# Designing a minibinder for KhpA

The target is the RNA-binding protein KhpA from Acidobacteriota.

Target sequence: MNFEAFVTDVLTPVLDHPEALRVEVKGEGRKMDVLIFAEPKDRGRIIGKGGRMISSLRTLAKAAGEKAGLNVSLELYDGDEPRER

Starting binder sequence: MEELTKEEIIDLIEKLFENPSNLAEFAAELIQNPDEFSEIFEALLTLLVVSAKKKKNKKAIDLLKYAAEAGKKKFKSPELQKILDEYLEELNQ

Predicted structure:
Amino acid sequence: MNFEAFVTDVLTPVLDHPEALRVEVKGEGRKMDVLIFAEPKDRGRIIGKGGRMISSLRTLAKAAGEKAGLNVSLELYDGDEPRER
Amino acid sequence: MEELTKEEIIDLIEKLFENPSNLAEFAAELIQNPDEFSEIFEALLTLLVVSAKKKKNKKAIDLLKYAAEAGKKKFKSPELQKILDEYLEELNQ
Repeated sequence: MNFEAFVTDVLTPVLDHPEALRVEVKGEGRKMDVLIFAEPKDRGRIIGKGGRMISSLRTLAKAAGEKAGLNVSLELYDGDEPRER
Repeated sequence: MEELTKEEIIDLIEKLFENPSNLAEFAAELIQNPDEFSEIFEALLTLLVVSAKKKKNKKAIDLLKYAAEAGKKKFKSPELQKILDEYLEELNQ
């Protein structure tokens, strides 16, 4: 499973700034954490109406991971560091 | 009454995405788990509707209307019925 490619393929057509999309995948034992970084203005598009887009991504990632014996979590990261002090 | 098959879902995915083999592979693996099929159907349809509207692909939009109508006939969950009605409304815009 290539979760980076999966998230990229799904999100690229819906984002205004797909060039800023980053996906980090970290595995530890049977756990796999997928973290999505995107342009702050695009975060609402990744969440979708009623959170349905992000929930859909979680559902598909979890189901695909389950077939491979993995517990997959998928989250949108919103902790951009401020550049000003 | 016809039901959506794995092959039909894969065909929709292959028509909608520029790199369809990754998504088609995920869909094939997910459909093999029938206890989760309604939830997986909803998730896939959500992604496909968003992509088809963004790309303004008329063929895909027509296929997704058919898929949503078939889903309404197959799945009687009130929650899923509401979501499918919302997608049908969005696809008709």

All structures and binding effects here are computed rather than measured, and may be mistaken.

## Binder helix 3 and its neighbors

How should F17->W, N19->D, L30->R and L47->K affect binding relative to the reference, meaning the best design so far? Binder L47 lies against target V10, M53, S56, L57 and L60. F17 grazes target D9 and V10, N19 touches D9, and L30 has no regular partner.

Prediction: Likely greatly impaired. No reliable pose emerges. Burying lysine's charge in a mostly hydrophobic patch is a plausible cause, though the substitutions are not tested separately.

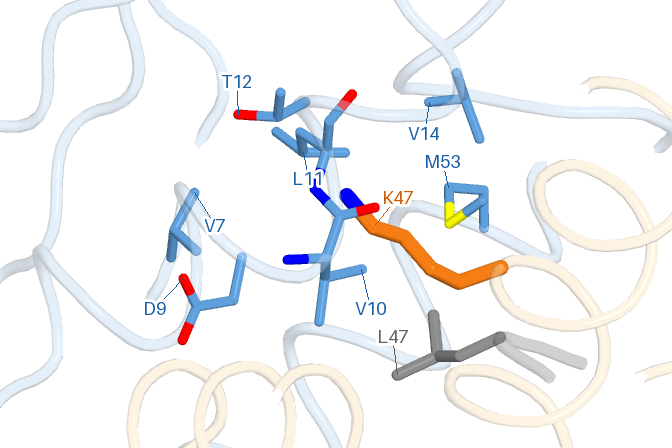
L47->K on the earlier pose near target V10 and M53, with the old side chain gray, the new one orange and target residues blue. Each close-up shows one of several predicted models, with close polar atoms joined by dashes; the description keeps to bonds found in a majority of the models.

True or false: a mutant with I10->L, L16->I and N57->D would outperform the reference? None of these helix 1 and loop residues consistently touches the target.

Prediction: True, and it becomes the reference. The new side chains make no lasting contact either, but binder I40 gains target L60, S51 and K55 gain P13, and L47 loses L60. The benefit may come indirectly, from how the helices settle.

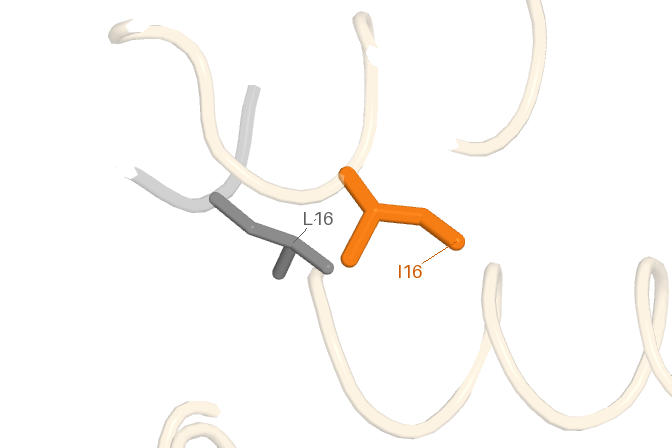
L16->I, with the old binder laid onto the new pose and no target residue close enough to draw.

Would you keep or drop a mutant with K6->Y, I9->V, L23->M and L47->I? Binder K6 and I9 have no regular partners, L23 rests on target F6, and L47 on V10, M53, S56 and L57.

Prediction: Keep it as the reference; modelled binding improves. The pose shifts. Y6 packs and hydrogen-bonds with target E66, L10 reaches A63 and K67, and D11 forms a salt bridge with K67. I47 retains V10 and S56, M23 only brushes V10, and binder N22 and F26 lose contacts. Engaging helix 1 probably outweighs those losses.

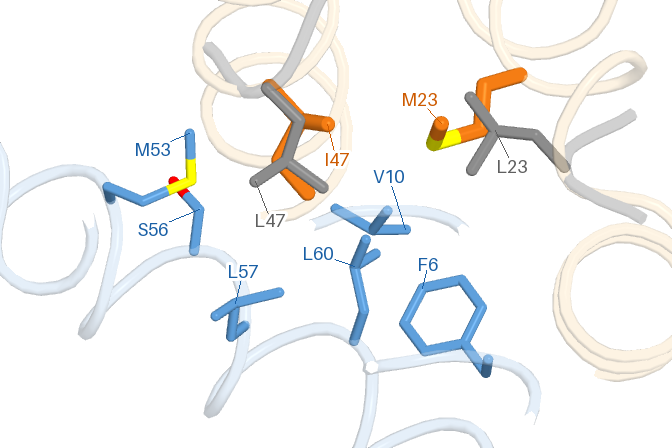
L47->I and L23->M with target F6, V10, M53 and S56.

If the binder carried I47->V, S51->G, K55->M and Y87->R, would it bind more strongly? I47 touches target V10 and S56, K55 rests on P13, S51 skims P13, and Y87 skims R52.

Prediction: No, it would weaken greatly. V47 still packs, against target V10, M53 and L60, and M55 retains P13. However, R87 puts a positive charge beside target R52, and glycine may loosen helix 3.

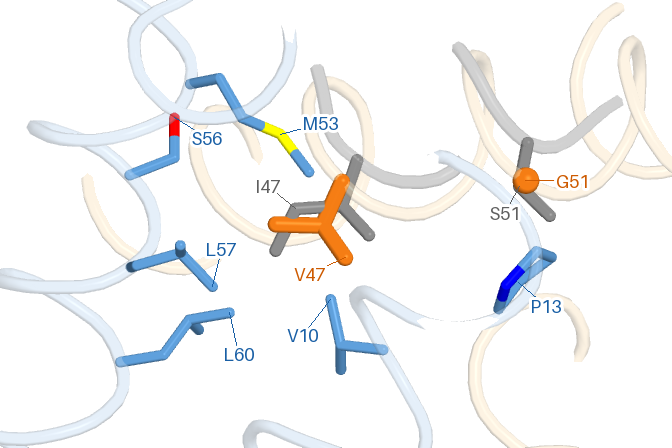
I47->V and S51->G with target V10, P13, M53 and L60.

What do M23->F, E39->S, A43->L and Y87->W do to affinity? Binder A43 sits against target S56, T59 and L60, and E39 against T59. M23 and Y87 lightly touch V10 and R52, respectively.

Prediction: Affinity decreases sharply, and the complex cannot be placed with confidence. Alanine fits where helices approach closely, so leucine may crowd that spot, although two other side chains also grow.

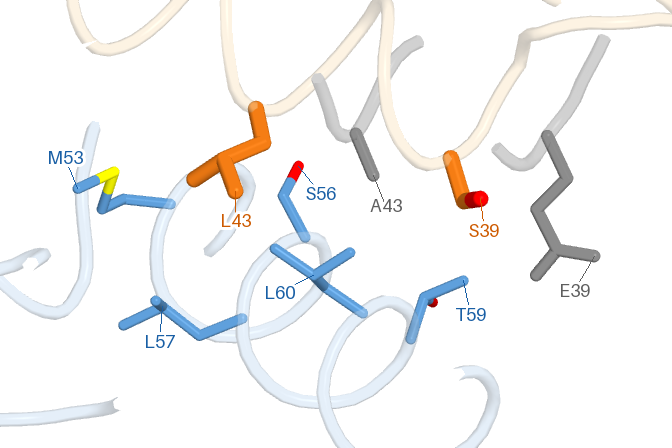
A43->L and E39->S with target S56, T59 and L60.

## Binder helices 1 to 3

Is binding enhanced by Y6->W and L44->Y? Binder Y6 packs and hydrogen-bonds with target E66, while L44 touches L60.

Prediction: No, diminished. W6 moves to target A63 without the hydrogen bond, and Y44 finds no stable partner. Binder I13 also loses A63 and A64, and I16 loses F6, suggesting that the larger rings unsettle helix 1.

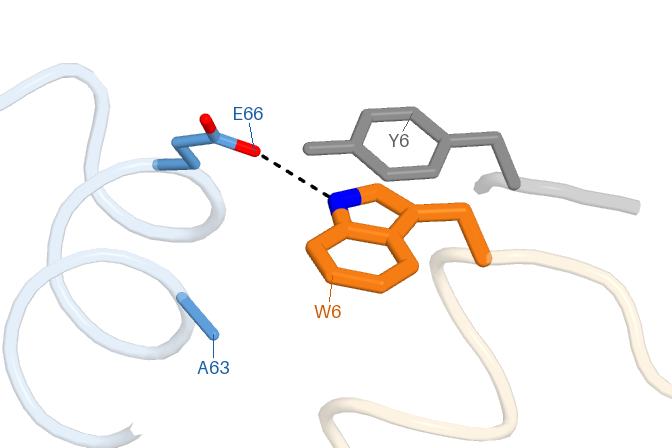
Y6->W with target A63 and E66.

What binding outcome do you expect from P20->I, T46->S and I47->K? Binder P20 meets target F6 and D9, T46 meets R52 and S56, and I47 meets V10 and S56.

Prediction: Likely far below the reference, with no dependable pose. Lysine at 47 again accompanies a lost pose, which suggests this site resists charge, but the other substitutions also alter contact residues.

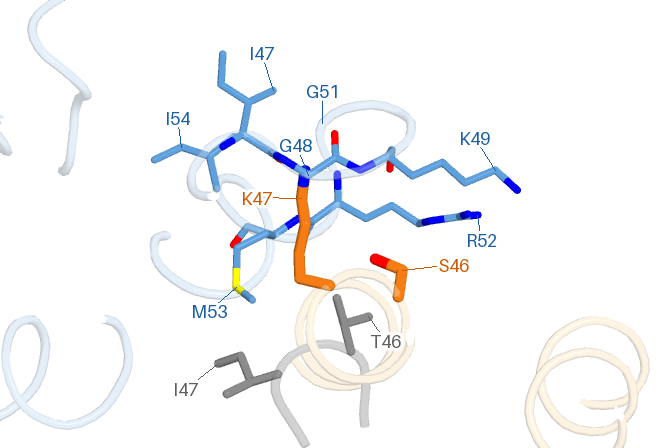
I47->K and T46->S on the earlier pose, near target K49, R52 and M53.

True or false: I13->T, F17->E, E42->P and E86->N would together beat the reference? Binder I13 covers target A63 and A64, and F17 now nestles among M1, F3, F6, L60 and A64. E42 grazes R52 and S56, and E86 forms a salt bridge with R52.

Prediction: False, the mutant would underperform badly. It has no convincing pose. Possible causes abound: polar groups enter a hydrophobic patch, proline interrupts helix 3, and a salt bridge loses its acid.

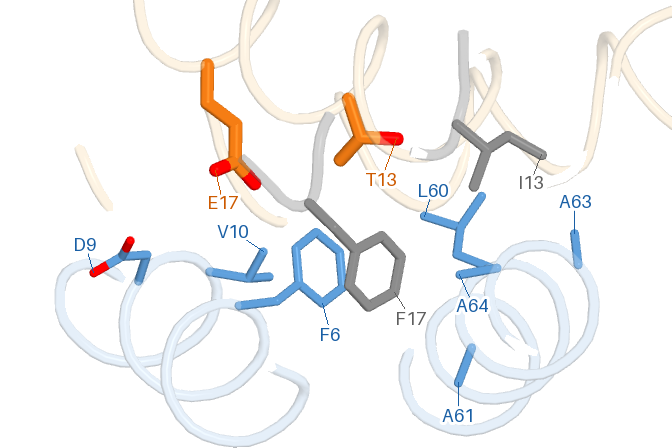
F17->E and I13->T on the earlier pose, near target F6, L60, A63 and A64.

Is a mutant with E7->Q, E14->P and A43->L one to keep? Binder E7 has no regular partner, E14 touches target M1 and K67, and A43 faces S56, T59 and L60.

Prediction: Drop it; expected binding suffers severely. No pose is trustworthy. Leucine at 43 is again a suspect, but proline, lacking a backbone NH, could equally disrupt helix 1.

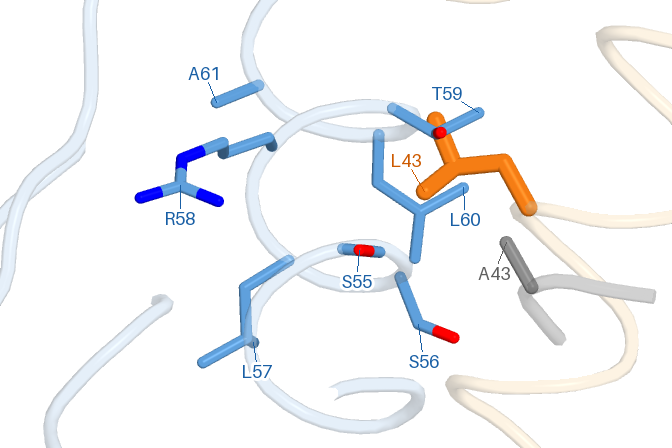
A43->L on the earlier pose, near target S56, T59 and L60.

Would binding strengthen with Y6->R, F17->I and Y87->F? Binder Y6 hydrogen-bonds to target E66, F17 contacts M1, F3, F6, L60 and A64, and Y87 brushes R52.

Prediction: No, it would stay about the same, so the reference stands. R6 forms a salt bridge with E66, I17 keeps all those partners except L60, and F87 still brushes R52. Each replacement apparently preserves the chemistry its site needs.

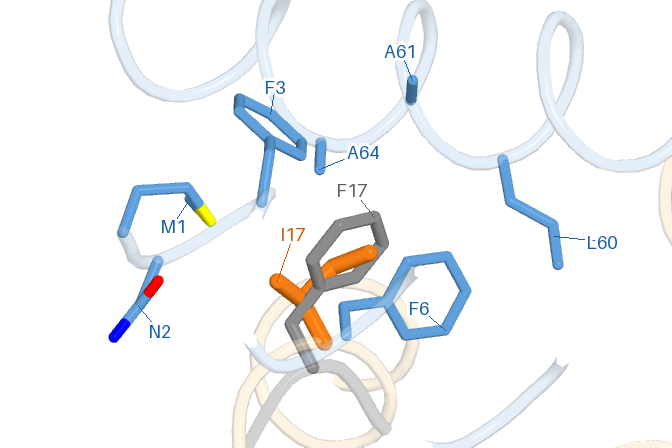
F17->I with target M1, F3, F6, L60 and A64.

How do M23->Y, A43->Q and K54->Y affect affinity? Binder M23 skims target V10, and A43 adjoins S56, T59 and L60. K54 rests on V14 and pairs with D16, though it also lies near positively charged R45.

Prediction: Affinity falls steeply. Q43 keeps its neighbors and adds a hydrogen bond to target S56, but Y23 makes no lasting contact, and Y54 packs on P13 and V14 without the salt bridge. Losing that charge pair, or crowding position 43, may cost more than the hydrogen bond returns.

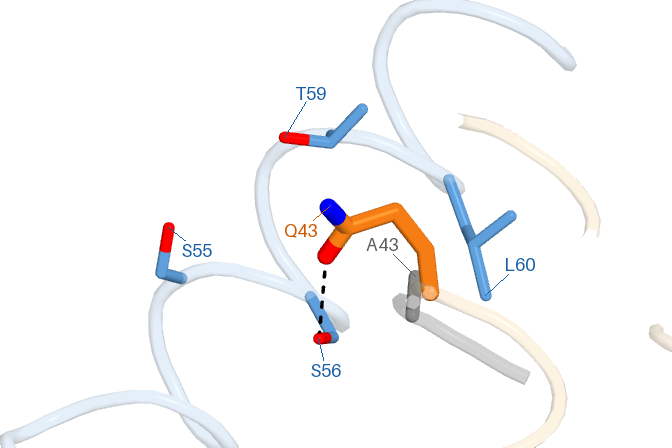
A43->Q with target S56, T59 and L60.

Do Y6->H, M23->Y and I40->F enhance binding? Binder Y6 hydrogen-bonds to target E66, M23 grazes V10, and I40 grazes T59 and L60.

Prediction: No, they diminish it. F40 packs against target T59 and A63, but Y23 only skims D9 and V10, and H6 scarcely reaches E66. As with tryptophan at 6, losing the polar link to E66 may contribute.

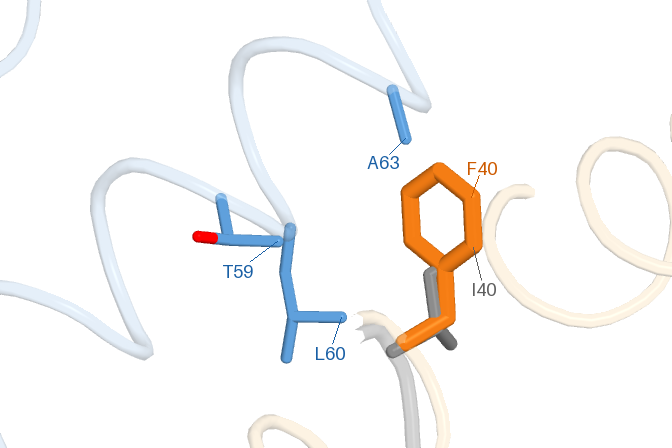
I40->F with target T59, L60 and A63.

## The rim of the interface

How should M1->S and E39->D compare with the reference? Binder M1, at the chain's start, has no regular partner, and E39 in helix 3 leans on target T59.

Prediction: Likely greatly improved, making this the reference. S1 has no steady contact, and the shorter D39 only brushes T59. The contacts do not explain the gain, and neither substitution can take sole credit.

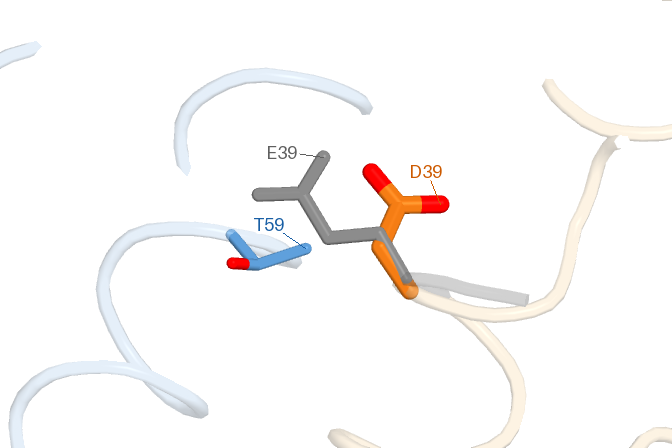
E39->D with target T59.

True or false: E8->Q, K59->E and Y87->F would give a stronger binder? Binder E8 and K59 do not consistently meet the target, and Y87 grazes its R52.

Prediction: False, the two would roughly tie, and the reference stays. Q8 and E59 remain unengaged, F87 still grazes R52, and binder I16 gains target L60. The tyrosine hydroxyl at 87 again seems dispensable.

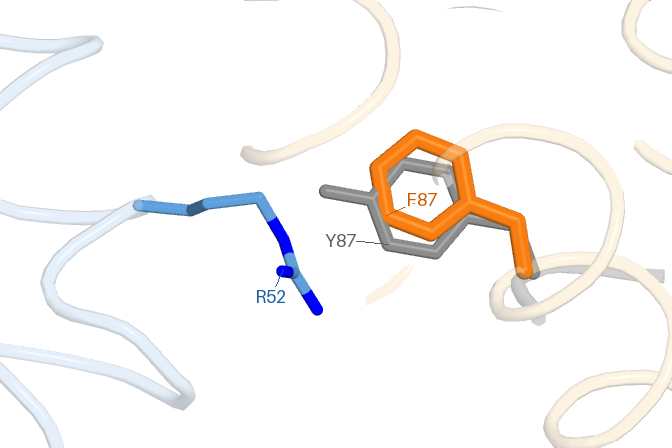
Y87->F with target R52.

Would you keep E14->M, I16->M, D39->S and I83->F? Binder E14 touches target M1 and K67, I16 touches F6, D39 skims T59, and I83 lies along R52.

Prediction: Drop them; computed binding suffers heavily. The pose shifts, neither methionine holds a contact, and S39 and F83 only graze their partners. Binder Y6 loses target E66 and L10 loses A63, so a dislodged helix 1 is the likely problem.

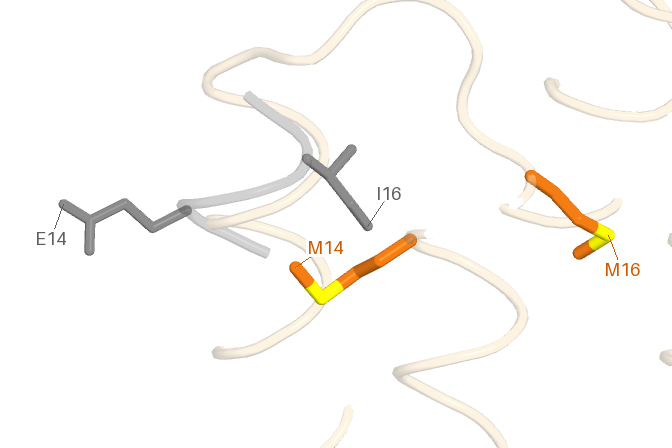
E14->M and I16->M, with the old binder laid onto the new pose and no target residue near enough to draw.

If the binder carried L48->M, K55->Q and P78->K, would binding get stronger? K55 rests on target P13, while L48 in helix 3 and P78 in helix 5 have no regular partners.

Prediction: Yes, and this mutant becomes the reference. Q55 retains P13, and M48 and K78 remain unengaged. Elsewhere, binder I16 gains target L60, P20 gains V10 and M23 gains F6, hinting at a snugger hydrophobic fit.

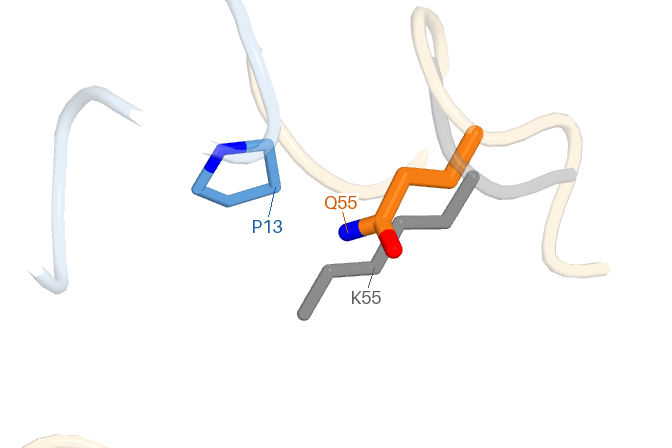
K55->Q with target P13.

What is the effect of S21->G, V50->A and A70->E on affinity? Binder V50 covers target V14 and M53, while the other two make no steady contact.

Prediction: No discernible effect, so the reference is unchanged. G21 and E70 stay out of contact, and A50 keeps only V14. Binder I47 also loses M53, and M23 loses F6. New contacts with target P13, including a hydrogen bond from Q55 to its backbone, may compensate.

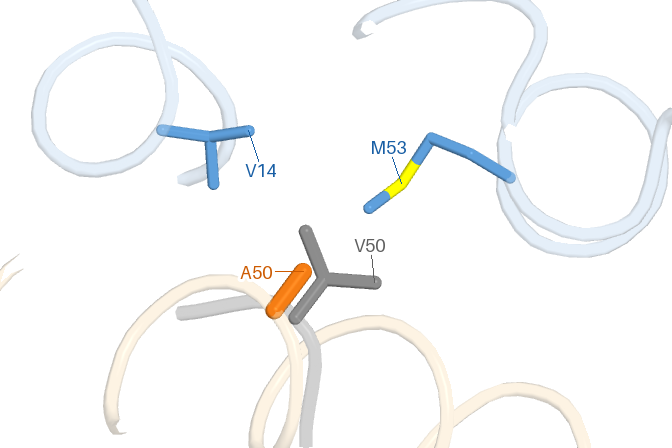
V50->A with target V14 and M53.

Is binding enhanced by L44->F, E86->K and Y87->R? Binder L44 packs against target L60, E86 forms a salt bridge with R52, and Y87 brushes R52.

Prediction: No, greatly diminished, and the reference holds. K86 loses the salt bridge, and R87 again places like charges together, probably repelling R52. F44 hardly touches L60, and binder I13 and I16 lose contacts, as they did alongside tyrosine at 44.

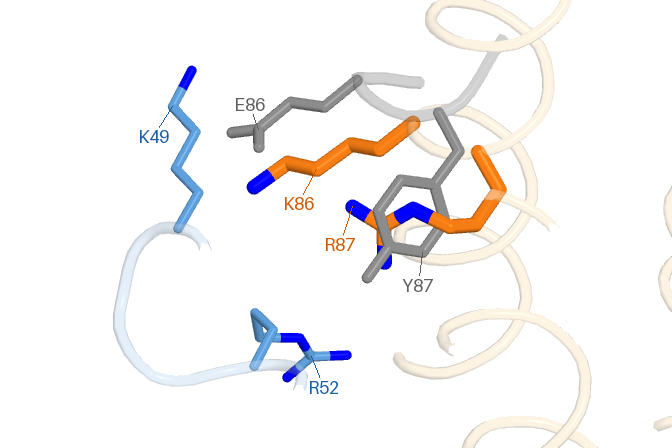
E86->K and Y87->R with target K49 and R52.

## What the target wants

The best design carries I10->L, L16->I, N57->D, K6->Y, I9->V, L23->M, L47->I, M1->S, E39->D, L48->M, K55->Q and P78->K. It is predicted to bind far better than the starting binder, with a confidently modelled interface.

Final sequence: SEELTYEEVLDLIEKIFENPSNMAEFAAELIQNPDEFSDIFEALLTIMVVSAKKQKDKKAIDLLKYAAEAGKKKFKSKELQKILDEYLEELNQ

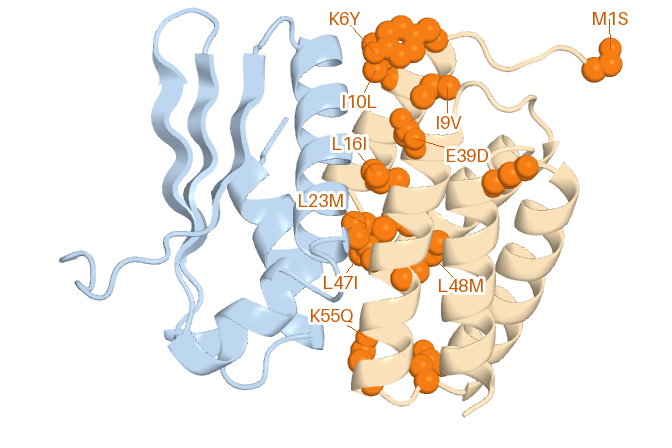
The final complex, with the target pale blue, the binder pale orange and side chains that differ from the start as orange spheres.

The predictions favor a hydrophobic center. Binder L10, I13, I16, F17, P20 and M23 cover the surface around target F6, V10, L60, A63 and A64, with isoleucine also tolerated at 17. Helix 3 adds a small A43 against target S56, T59 and L60, L44 against L60, I47 against M53 and S56, and V50 or alanine against V14.

Around that center, they favor complementary polar groups: binder tyrosine or arginine at 6 for target E66, D11 for K67, K54 for D16, and the acidic E86 and E90 for R52 and K49. Aspartate at 39 and glutamine at 55 belong to improved mutants, though their own contributions are unknown.

The predictions disfavor charge at binder positions 17 and 47, larger side chains at 43, aromatic rings at 23 and 44, positive charge at 86 and 87, and proline or glycine at helical positions 14, 42 and 51. Every mutant combines substitutions, so these preferences remain inferences.